The site on this PAAR domain-containing protein asks for two kinds of chemistry at once. Its strands expose a phenylalanine and a leucine, greasy side chains that favor burial, among charged and polar groups that need new partners if they give up their water.

The target: MKKAPIRYNDFSTHNGQDTGRVVTASSTLIIDNLAAALDGDFVDCPKHGRVQLVGGNDGYVENGRYLIVHRCKTTCGAEVLASTDEFEI

The starting binder, a 121-residue nanobody: EVQLVESGGRLVRTGGSLRLSCAASGRSSSIYMVGWFRQAPGKEREVVAAIGWRSGLEWHADFVKGRFTISRDNAKNTVYLQMNSLKPEDTAVYYCAAILADDTPGGDWYWGQGTQVTVSS

A model of the two together, with the target as the first chain:
């Protein structure tokens, strides 16, 4: 199944507002020199502060933590948007 | 070091259509993502749509879904925003912005100058 991983510094948004950035990325997958994010990695949301990414639960897993992919959510309800291509996972 | 130039903003009637263009130059090969933002007088700037520069993966805010479509033409280094079924509340300055490839945490958006869209009743 092809998925687009979320990476360090990818952008989050609350339906157009309060854009934030992924600030930790714990995966061993490195894509164009940036690590991919796993479940529980952090986003700095301008409105809600530091919040966690929630994994999609249907793909790649490292040490019990799902890979974060395009349109995954944060614990504050924002979506994260992938900047890279889709890959077989 | 990337430059973004918006064009296409004008006065249109309610129910009308308009296509905005955002031409990228300079270090455009370093772009990861392009977004269209808008800001109306007295309101905060908001992203209405975004597209991955290489992937083509799209995102649209719920308040524009079914009406606005983001797209890209990488041969022309250009991103478009097709706006249909325009409403007076869509009146705003529309900005194109890009995120470049960068290891630096919290890197900022690179902004164009903006193009005015006015939707009359």
């Amino acid at each position: 199944m092809k998925k687009a991983p979320i990476r360090y510094n990818d952008f989050s948004t609350h339906n157009g507002q309060d854009t934030g950035r992924v600030v930790t990325a714990s995966s061993t997958l490195i894509i164009d020199n940036l690590a991919a994010a796993l479940d529980g990695d952090f986003v700095d949301c301008p409105k809600h502060g530091r919040v966690q990414l929630v994994g999609g639960n249907d793909g790649y897993v490292e040490n019990g933590r799902y890979l974060i992919v395009h349109r995954c959510k944060t614990t504050c309800g924002a979506e994260v948007l992938a900047s890279t291509d889709e890959f077989e996972i | 070091e990337v430059q973004l130039v918006e064009s296409g903003g004008r006065l249109v009637r309610t129910g009308g259509s308009l296509r905005l263009s955002c031409a990228a130059s300079g270090r455009s090969s370093s772009i990861y993502m392009v977004g269209w933002f808008r800001q109306a007088p007295g309101k905060e700037r908001e992203v209405v749509a975004a597209i991955g520069w290489r992937s083509g993966l799209e995102w649209h805010a719920d308040f524009v879904k079914g009406r606005f479509t983001i797209s890209r033409d990488n041969a022309k280094n250009t991103v478009y925003l097709q706006m249909n079924s325009l409403k007076p509340e869509d009146t705003a300055v529309y900005y194109c912005a890009a995120i470049l490839a960068d290891d630096t945490p919290g890197g900022d958006w690179y902004w164009g100058q903006g193009t005015q869209v006015t939707v009359s009743s």

Every verdict on binding here is a prediction, and the structures too are computed rather than measured. Residues are numbered sequentially along each chain, not by an antibody scheme.

At the start, the binder's Met33, Val47 and Trp109 surround target Phe11, and its Trp59 lies against target Leu81. Binding loop CDR2 reaches target Asp32 and Asp85, while the CDR3 backbone hydrogen-bonds to target Asn9 and Arg21. A script chooses the edits, all in the binder, and applies them to the best design so far.

## Candidate 1

Variant Arg54Val + Ser55Gln + Trp59Tyr is predicted to be strongly affinity-lowering. These CDR2 positions held a salt bridge to target Asp32, a backbone hydrogen bond to target Asp85, and a tryptophan resting on target Thr13, Asn15, Arg71 and Leu81 while hydrogen-bonding to Glu79. The variant has no reliable pose, and the blame cannot be divided.

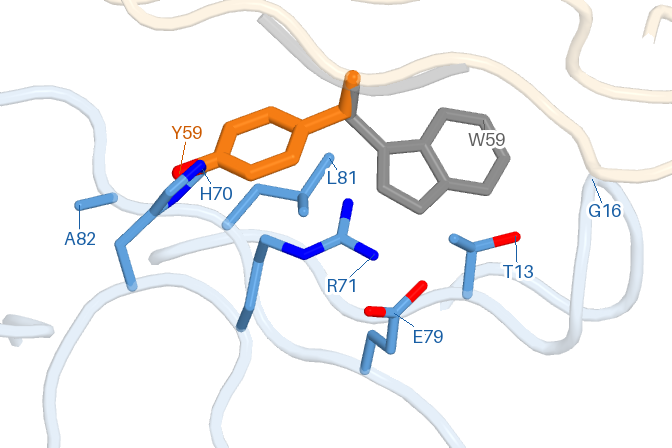
Trp59Tyr laid onto the earlier pose, with the old side chain gray, the new one orange, and target residues including Thr13, Glu79 and Leu81 blue. These views use one predicted model apiece and draw its polar contacts as dashes; the description keeps to bonds found in a majority of the models.

## Candidate 2

The Ser55Thr + Asp103Arg substitutions reduce predicted affinity. Threonine adds a methyl where the binder hydrogen-bonded to target Asp85, and arginine reverses a CDR3 charge that only grazed target Asn33. The new contacts are too uncertain to show which edit matters.

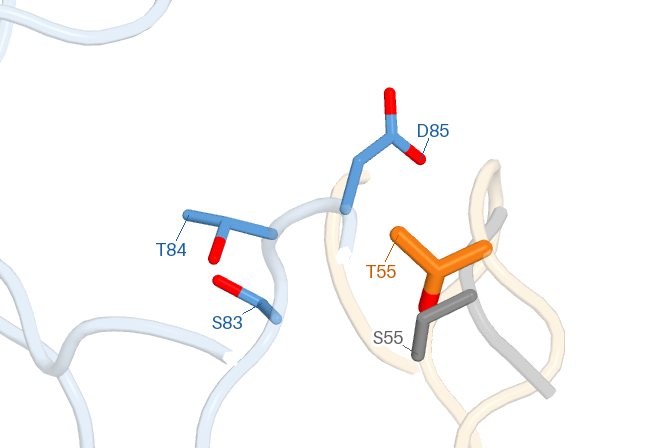
Ser55Thr beside target Ser83, Thr84 and Asp85.

## Candidate 3

The Asp103Trp variant's modelled engagement with the target fades sharply. The aspartate's faint contact with target Asn33 hardly accounts for this, and no dependable pose emerges. Perhaps the bulky ring disturbs CDR3. The starting design remains the best so far.

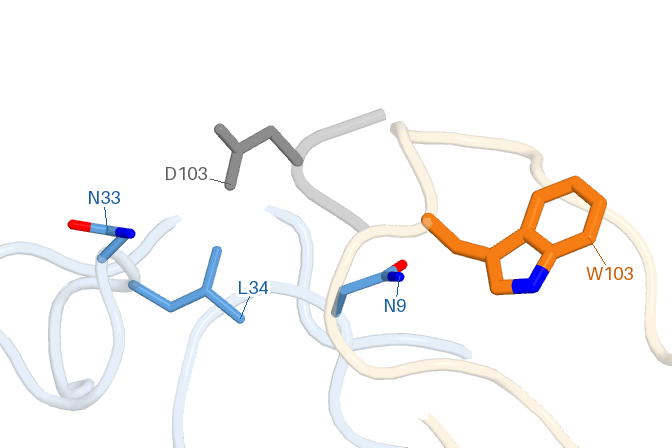
Asp103Trp laid onto the earlier pose, near target Asn9, Asn33 and Leu34.

## Candidate 4

In the predictions, Tyr32Leu + Asp103Ile appears to boost binding greatly. In CDR1, tyrosine sat against target Arg7 and Ser83, which leucine only brushes. Binder Ile103 has no steady partner, where aspartate grazed target Asn33. These contacts do not explain the gain, and neither edit can claim it alone. Both are carried forward.

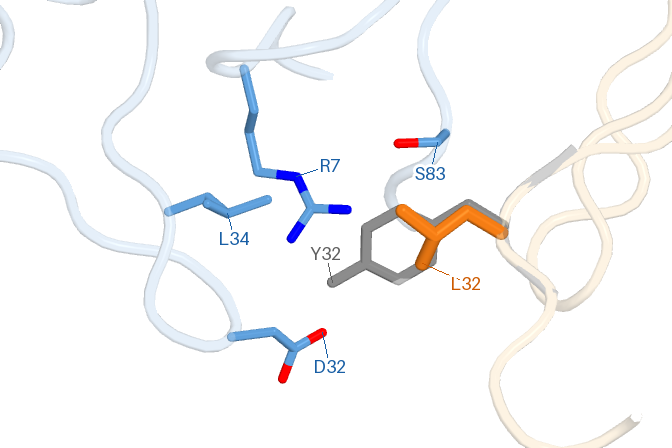
Tyr32Leu among target Arg7, Asp32, Leu34 and Ser83.

## Candidate 5

Against the best design so far, Arg54Leu + Ile99Leu + Thr104Ser lowers predicted affinity steeply. Leucine cannot replace the arginine's salt bridge to target Asp32. In CDR3, Ile99 leaned on target Phe11 and Thr104 skimmed target Asn9. Without a trustworthy pose, the cause stays open.

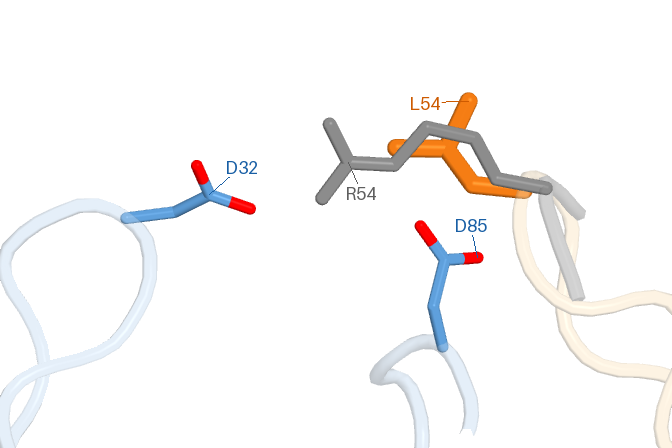
Arg54Leu laid onto the earlier pose, with target Asp32 and Asp85.

## Candidate 6

Variant Met33Thr + Ser55His + Trp59Met is computed to be strongly affinity-lowering. Binder Met33 and Trp59 both covered target Leu81, while Ser55 lightly touched target Thr84 and Asp85. Shrinking two central side chains together may leave that patch poorly covered, though the variant cannot be placed with confidence.

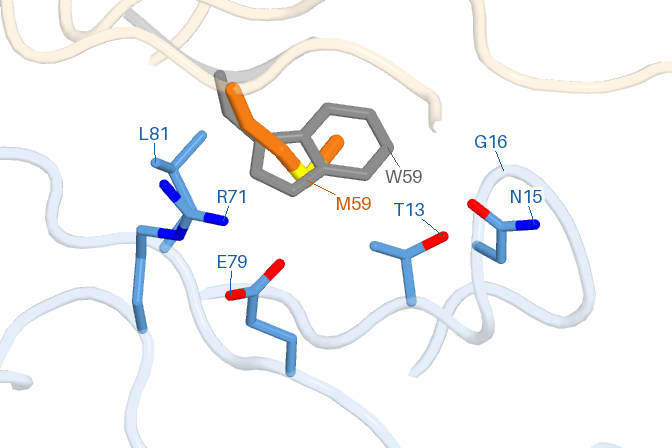
Trp59Met with target Thr13, Asn15, Glu79 and Leu81.

## Candidate 7

The Ile99Leu + Asp108Thr substitutions reduce expected affinity. Isoleucine packed against target Phe11, whereas leucine merely grazes target Asn9, Asp10 and Ser83. Threonine gives up a faint contact with target Arg21. Binder Pro105 also leaves target Tyr8, and Gly107 loses its hydrogen bond to target Arg21, suggesting a wider shift in CDR3.

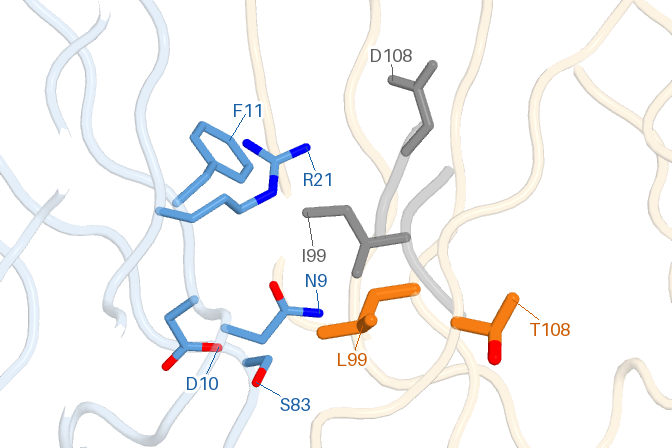
Ile99Leu + Asp108Thr near target Asn9, Phe11 and Arg21.

## Candidate 8

The Met33Val + Trp59Tyr + Asp108Tyr variant's engagement is predicted to fall a long way. Val33 keeps target Phe11 and Ser83 but misses Leu81. Tyr59 keeps target Thr13 and Leu81 and hydrogen-bonds to the Gly16 backbone, but loses Asn15, Arg71 and Glu79. Tyr108, like the aspartate, scarcely reaches target Arg21. The losses at position 59 are a plausible cause.

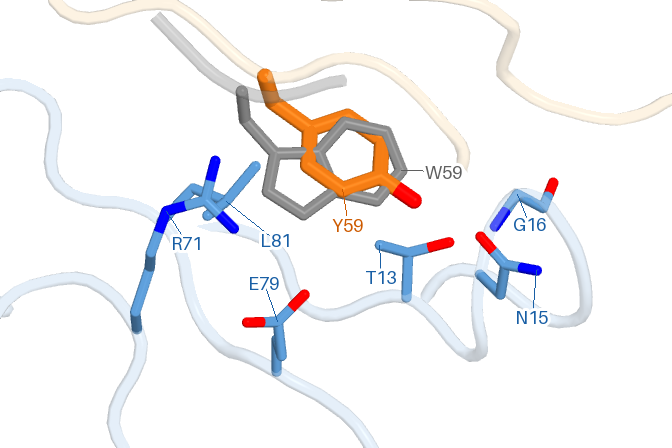
Trp59Tyr among target Thr13, Gly16, Glu79 and Leu81.

## Candidate 9

As modelled, Ala50Met + Arg54Ser + Trp109Tyr appears to compromise binding severely. Ala50 in CDR2 and Trp109 in CDR3 both bordered target Phe11, so methionine may crowd that ring while tyrosine covers less of it. Serine also lacks the charge that paired with target Asp32. There is no credible pose to check these ideas against.

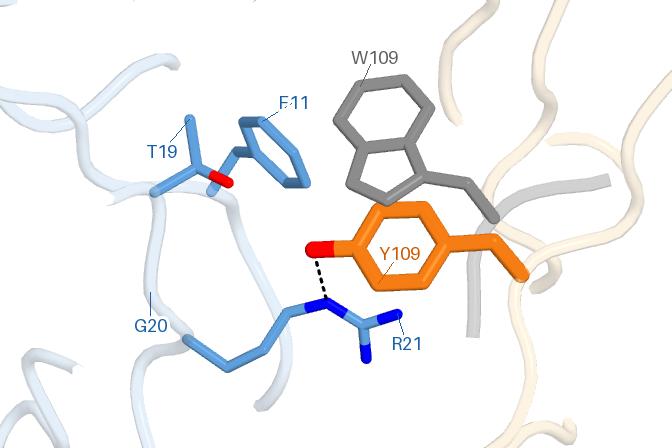
Trp109Tyr beside target Phe11, Thr19 and Arg21.

## Candidate 10

With the best design so far as the baseline, Arg54Gln lowers computed affinity. The salt bridge to target Asp32 disappears, and the shorter, neutral glutamine only skims target Asp85. This lone edit suggests that arginine's charge or reach is useful near these acidic loops.

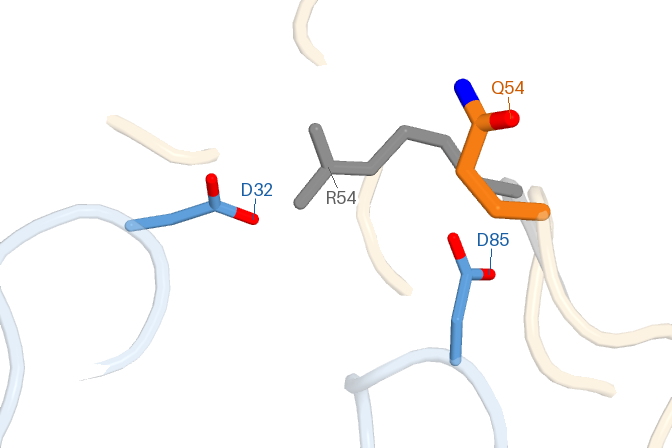
Arg54Gln with target Asp32 and Asp85.

## Candidate 11

Variant Glu58Thr + Pro105Glu + Gly106Pro is predicted to be heavily affinity-lowering. Position 58 in CDR2 stays in marginal contact with target His70. In CDR3, Glu105 lets go of target Tyr8 and Pro106 takes over, while the backbone hydrogen bond to target Asn9 passes from Gly106 to Gly107. Such an even exchange does not explain the drop.

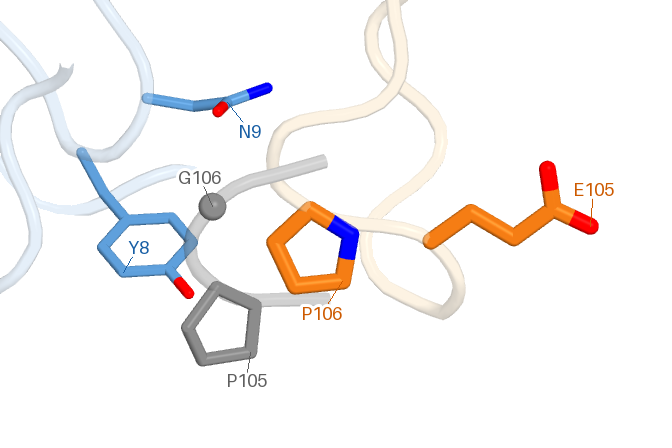
Gly106Pro + Pro105Glu near target Tyr8 and Asn9, with the old binder laid onto the new pose.

## Candidate 12

The Met33Thr substitution enhances predicted affinity. Methionine spanned target Phe11, Leu81 and Ser83, and threonine keeps only Phe11. Binder Trp59 also loses target Arg71, and binder Phe63 loses target Asn15. However, neighboring Leu32 now rests on target Leu34, so the smaller residue may let CDR1 settle more comfortably. The edit is carried forward, although it was part of the losing combination in candidate 6.

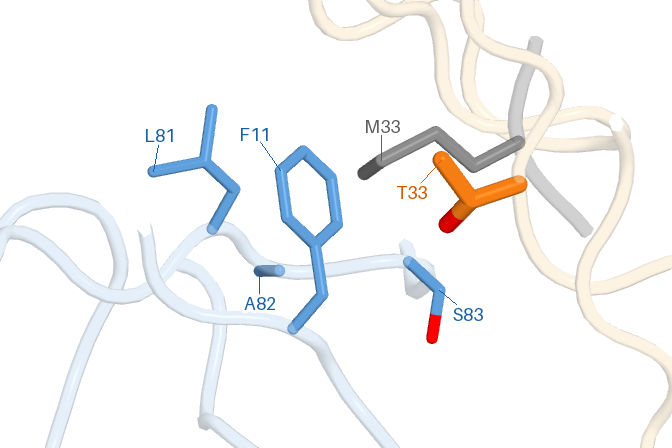
Met33Thr beside target Phe11, Leu81 and Ser83.

## Candidate 13

The Gly56Ser variant's modelled engagement likely remains steady. Glycine had no lasting contact, whereas serine hydrogen-bonds to target Asp85 through both backbone and side chain. Binder Ser55 gains a bond to the backbone of target Thr84, but Arg54 loses its salt bridge to target Asp32. These CDR2 changes may cancel, and the edit is not kept.

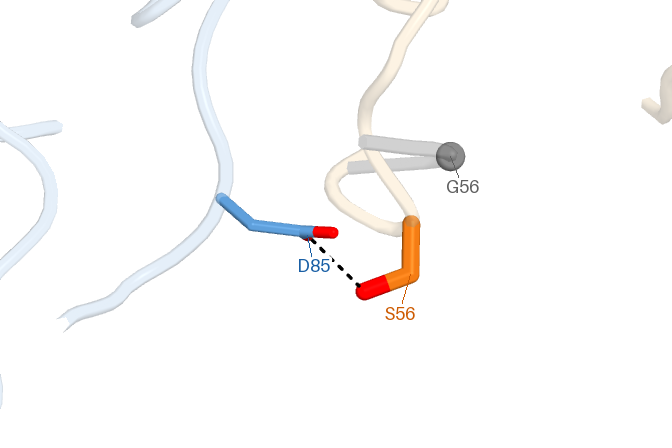
Gly56Ser next to target Asp85.

## Candidate 14

In the predictions, Trp59Val appears to compromise binding badly. Valine retains target Leu81 but loses Thr13, Asn15 and the hydrogen bond to Glu79. In the binder's framework, Glu46 loses its bond to target Gln17 and Val47 leaves target Thr13. Tryptophan probably suits this mixed surface because it combines a broad ring with a hydrogen-bond donor.

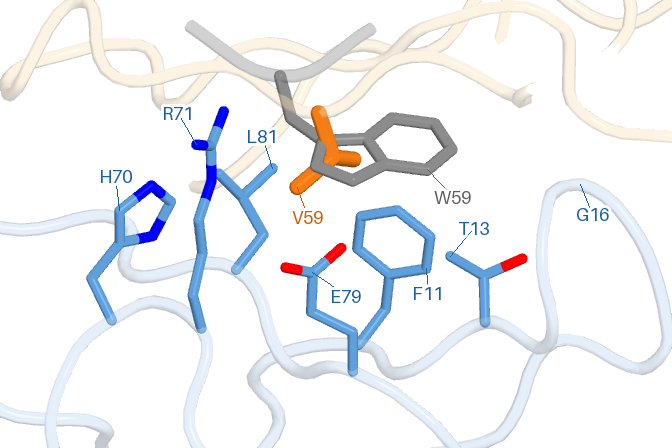
Trp59Val among target Phe11, Thr13, Glu79 and Leu81.

## Candidate 15

Relative to the best design so far, Pro105Glu + Asp108Gly keeps predicted affinity at baseline. Glutamate gives up proline's contact with target Tyr8, while Gly108 turns a slight touch on target Arg21 into a backbone hydrogen bond. One may offset the other, and neither is kept.

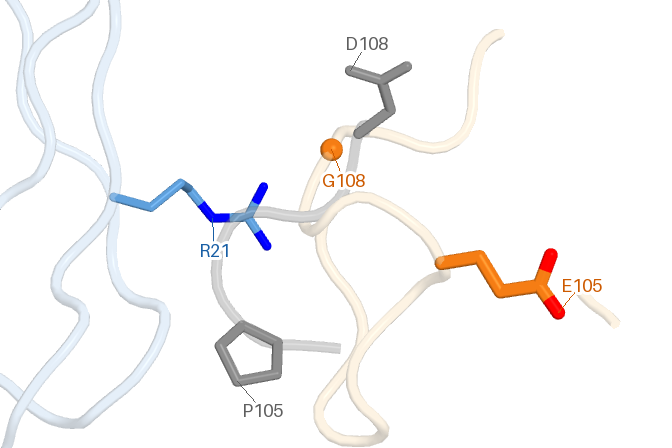
Pro105Glu + Asp108Gly with target Arg21, the old binder laid onto the new pose.

## Candidate 16

Variant Thr33Tyr + Arg54Asn is computed to be strongly affinity-lowering. Tyrosine extends beyond target Phe11 to Asp10, Leu81, Ala82 and Ser83, hydrogen-bonding to Asp10 and the Leu81 backbone. Binder Leu32 moves from target Leu34 to Ser83, and Asn54 swaps the salt bridge for a glancing contact with target Asp85. Crowding, the lost charge or both could outweigh the added contacts.

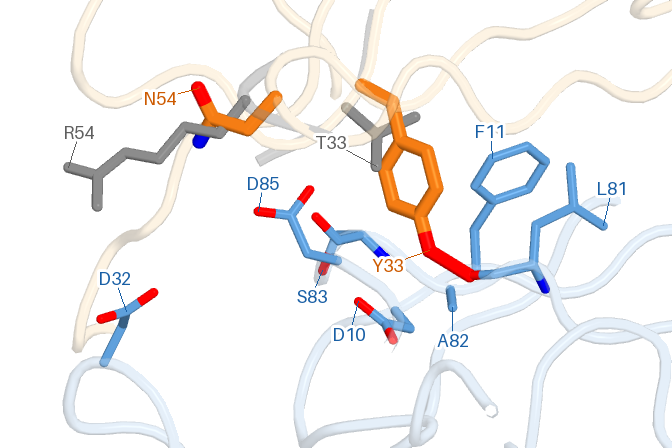
Thr33Tyr + Arg54Asn with target Asp10, Phe11, Asp32, Leu81 and Asp85.

## Candidate 17

The Leu57Asn + Gly107Tyr substitutions are neutral for predicted affinity. In CDR2, asparagine stays against target His70 but trades contact with target Glu86 for hydrogen bonds to the backbone of target Ala82 and Thr84. Binder Glu58 gains a backbone bond to target His70. Tyr107 preserves glycine's backbone bond to target Arg21. The new bonds may only repay the cost of shedding water, and the edits are not kept.

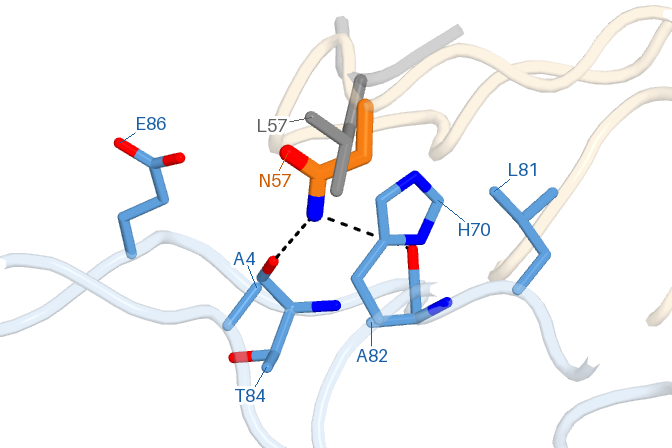
Leu57Asn among target His70, Ala82, Thr84 and Glu86.

## Candidate 18

The Glu58Thr variant's engagement is expected to hold steady. A light touch on target His70 becomes a backbone hydrogen bond, and framework Phe37 meets target Thr19. Neither seems to add much, and the best design so far is unchanged.

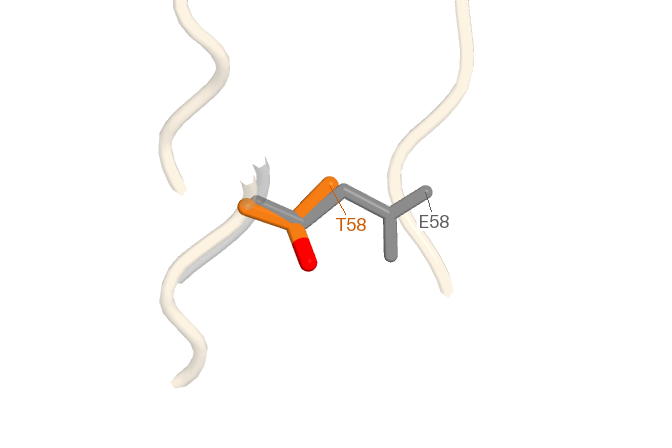
Glu58Thr, with no target residue close enough to be drawn.

## Candidate 19

As modelled, Gly56Ser + Glu58Thr + Gly106Pro appears to boost binding. Where glycine grazed target Asn9, Pro106 nestles against target Tyr8, Asn9, Arg21 and Val23. Ser56 again bonds to target Asp85, and Ser55 to target Thr84, while Thr58 only brushes target His70. Binder Leu32 trades target Leu34 for Asn9 and Ser83, Pro105 leaves target Tyr8, and the Arg54 salt bridge goes.

Gly56Ser and Glu58Thr were each neutral alone, which hints that proline's packing and stiffness help. Proline is never tested alone, though, and it also appeared in the much poorer candidate 11, so its effect may depend on its neighbors. All three edits are kept.

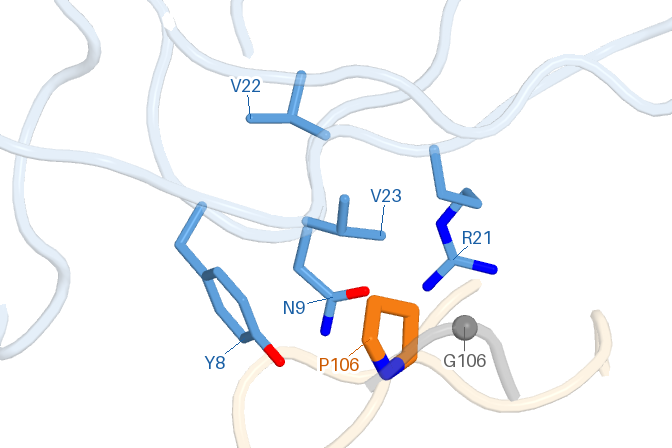
Gly106Pro among target Tyr8, Asn9, Arg21 and Val23.

## What this target wants

The best design overall is candidate 19, which differs from the start by Tyr32Leu + Met33Thr + Gly56Ser + Glu58Thr + Asp103Ile + Gly106Pro. Its interface is modelled with confidence, and its predicted binding is far better than that of the start.

Its sequence: EVQLVESGGRLVRTGGSLRLSCAASGRSSSILTVGWFRQAPGKEREVVAAIGWRSSLTWHADFVKGRFTISRDNAKNTVYLQMNSLKPEDTAVYYCAAILADITPPGDWYWGQGTQVTVSS

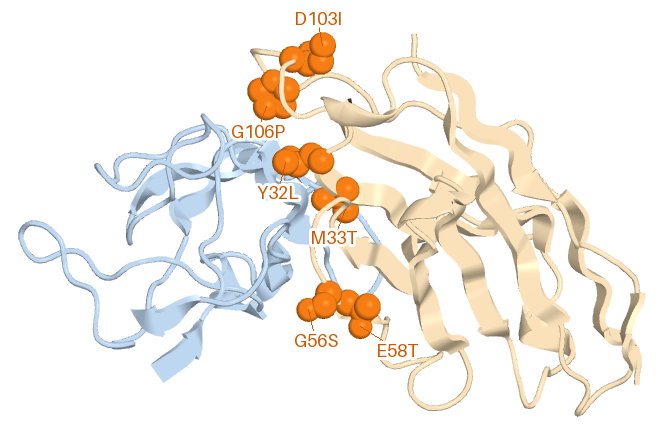
The whole final complex, with the target pale blue, the binder pale orange, and side chains that differ from the start as orange spheres.

The predictions favor a closely fitted cover over target Phe11 and Leu81. Binder Trp59 is the clearest anchor, spanning target Thr13, Asn15 and Leu81 and bonding to Glu79. Small Thr33 and Ala50 share target Phe11 with the large ring of Trp109, while framework Glu46, Val47 and Asp62 hold the target loop from Asn15 to Gln17.

Around that center, they favor small hydrogen-bonding residues at binder positions 55 and 56, facing target Thr84 and Asp85. They also favor arginine at 54, although its salt bridge is absent from the final model. Leu32 and Ile103 are supported as a pair, and Pro106 as part of a combination, in a CDR3 whose backbone bonds to target Asn9 and Arg21.

The predictions argue against shrinking binder Trp59, neutralizing Arg54 or placing tryptophan at 103, and less directly against tyrosine at 33 or leucine at 99. Extra contacts alone are a poor guide here, since several variants add hydrogen bonds without improving predicted affinity.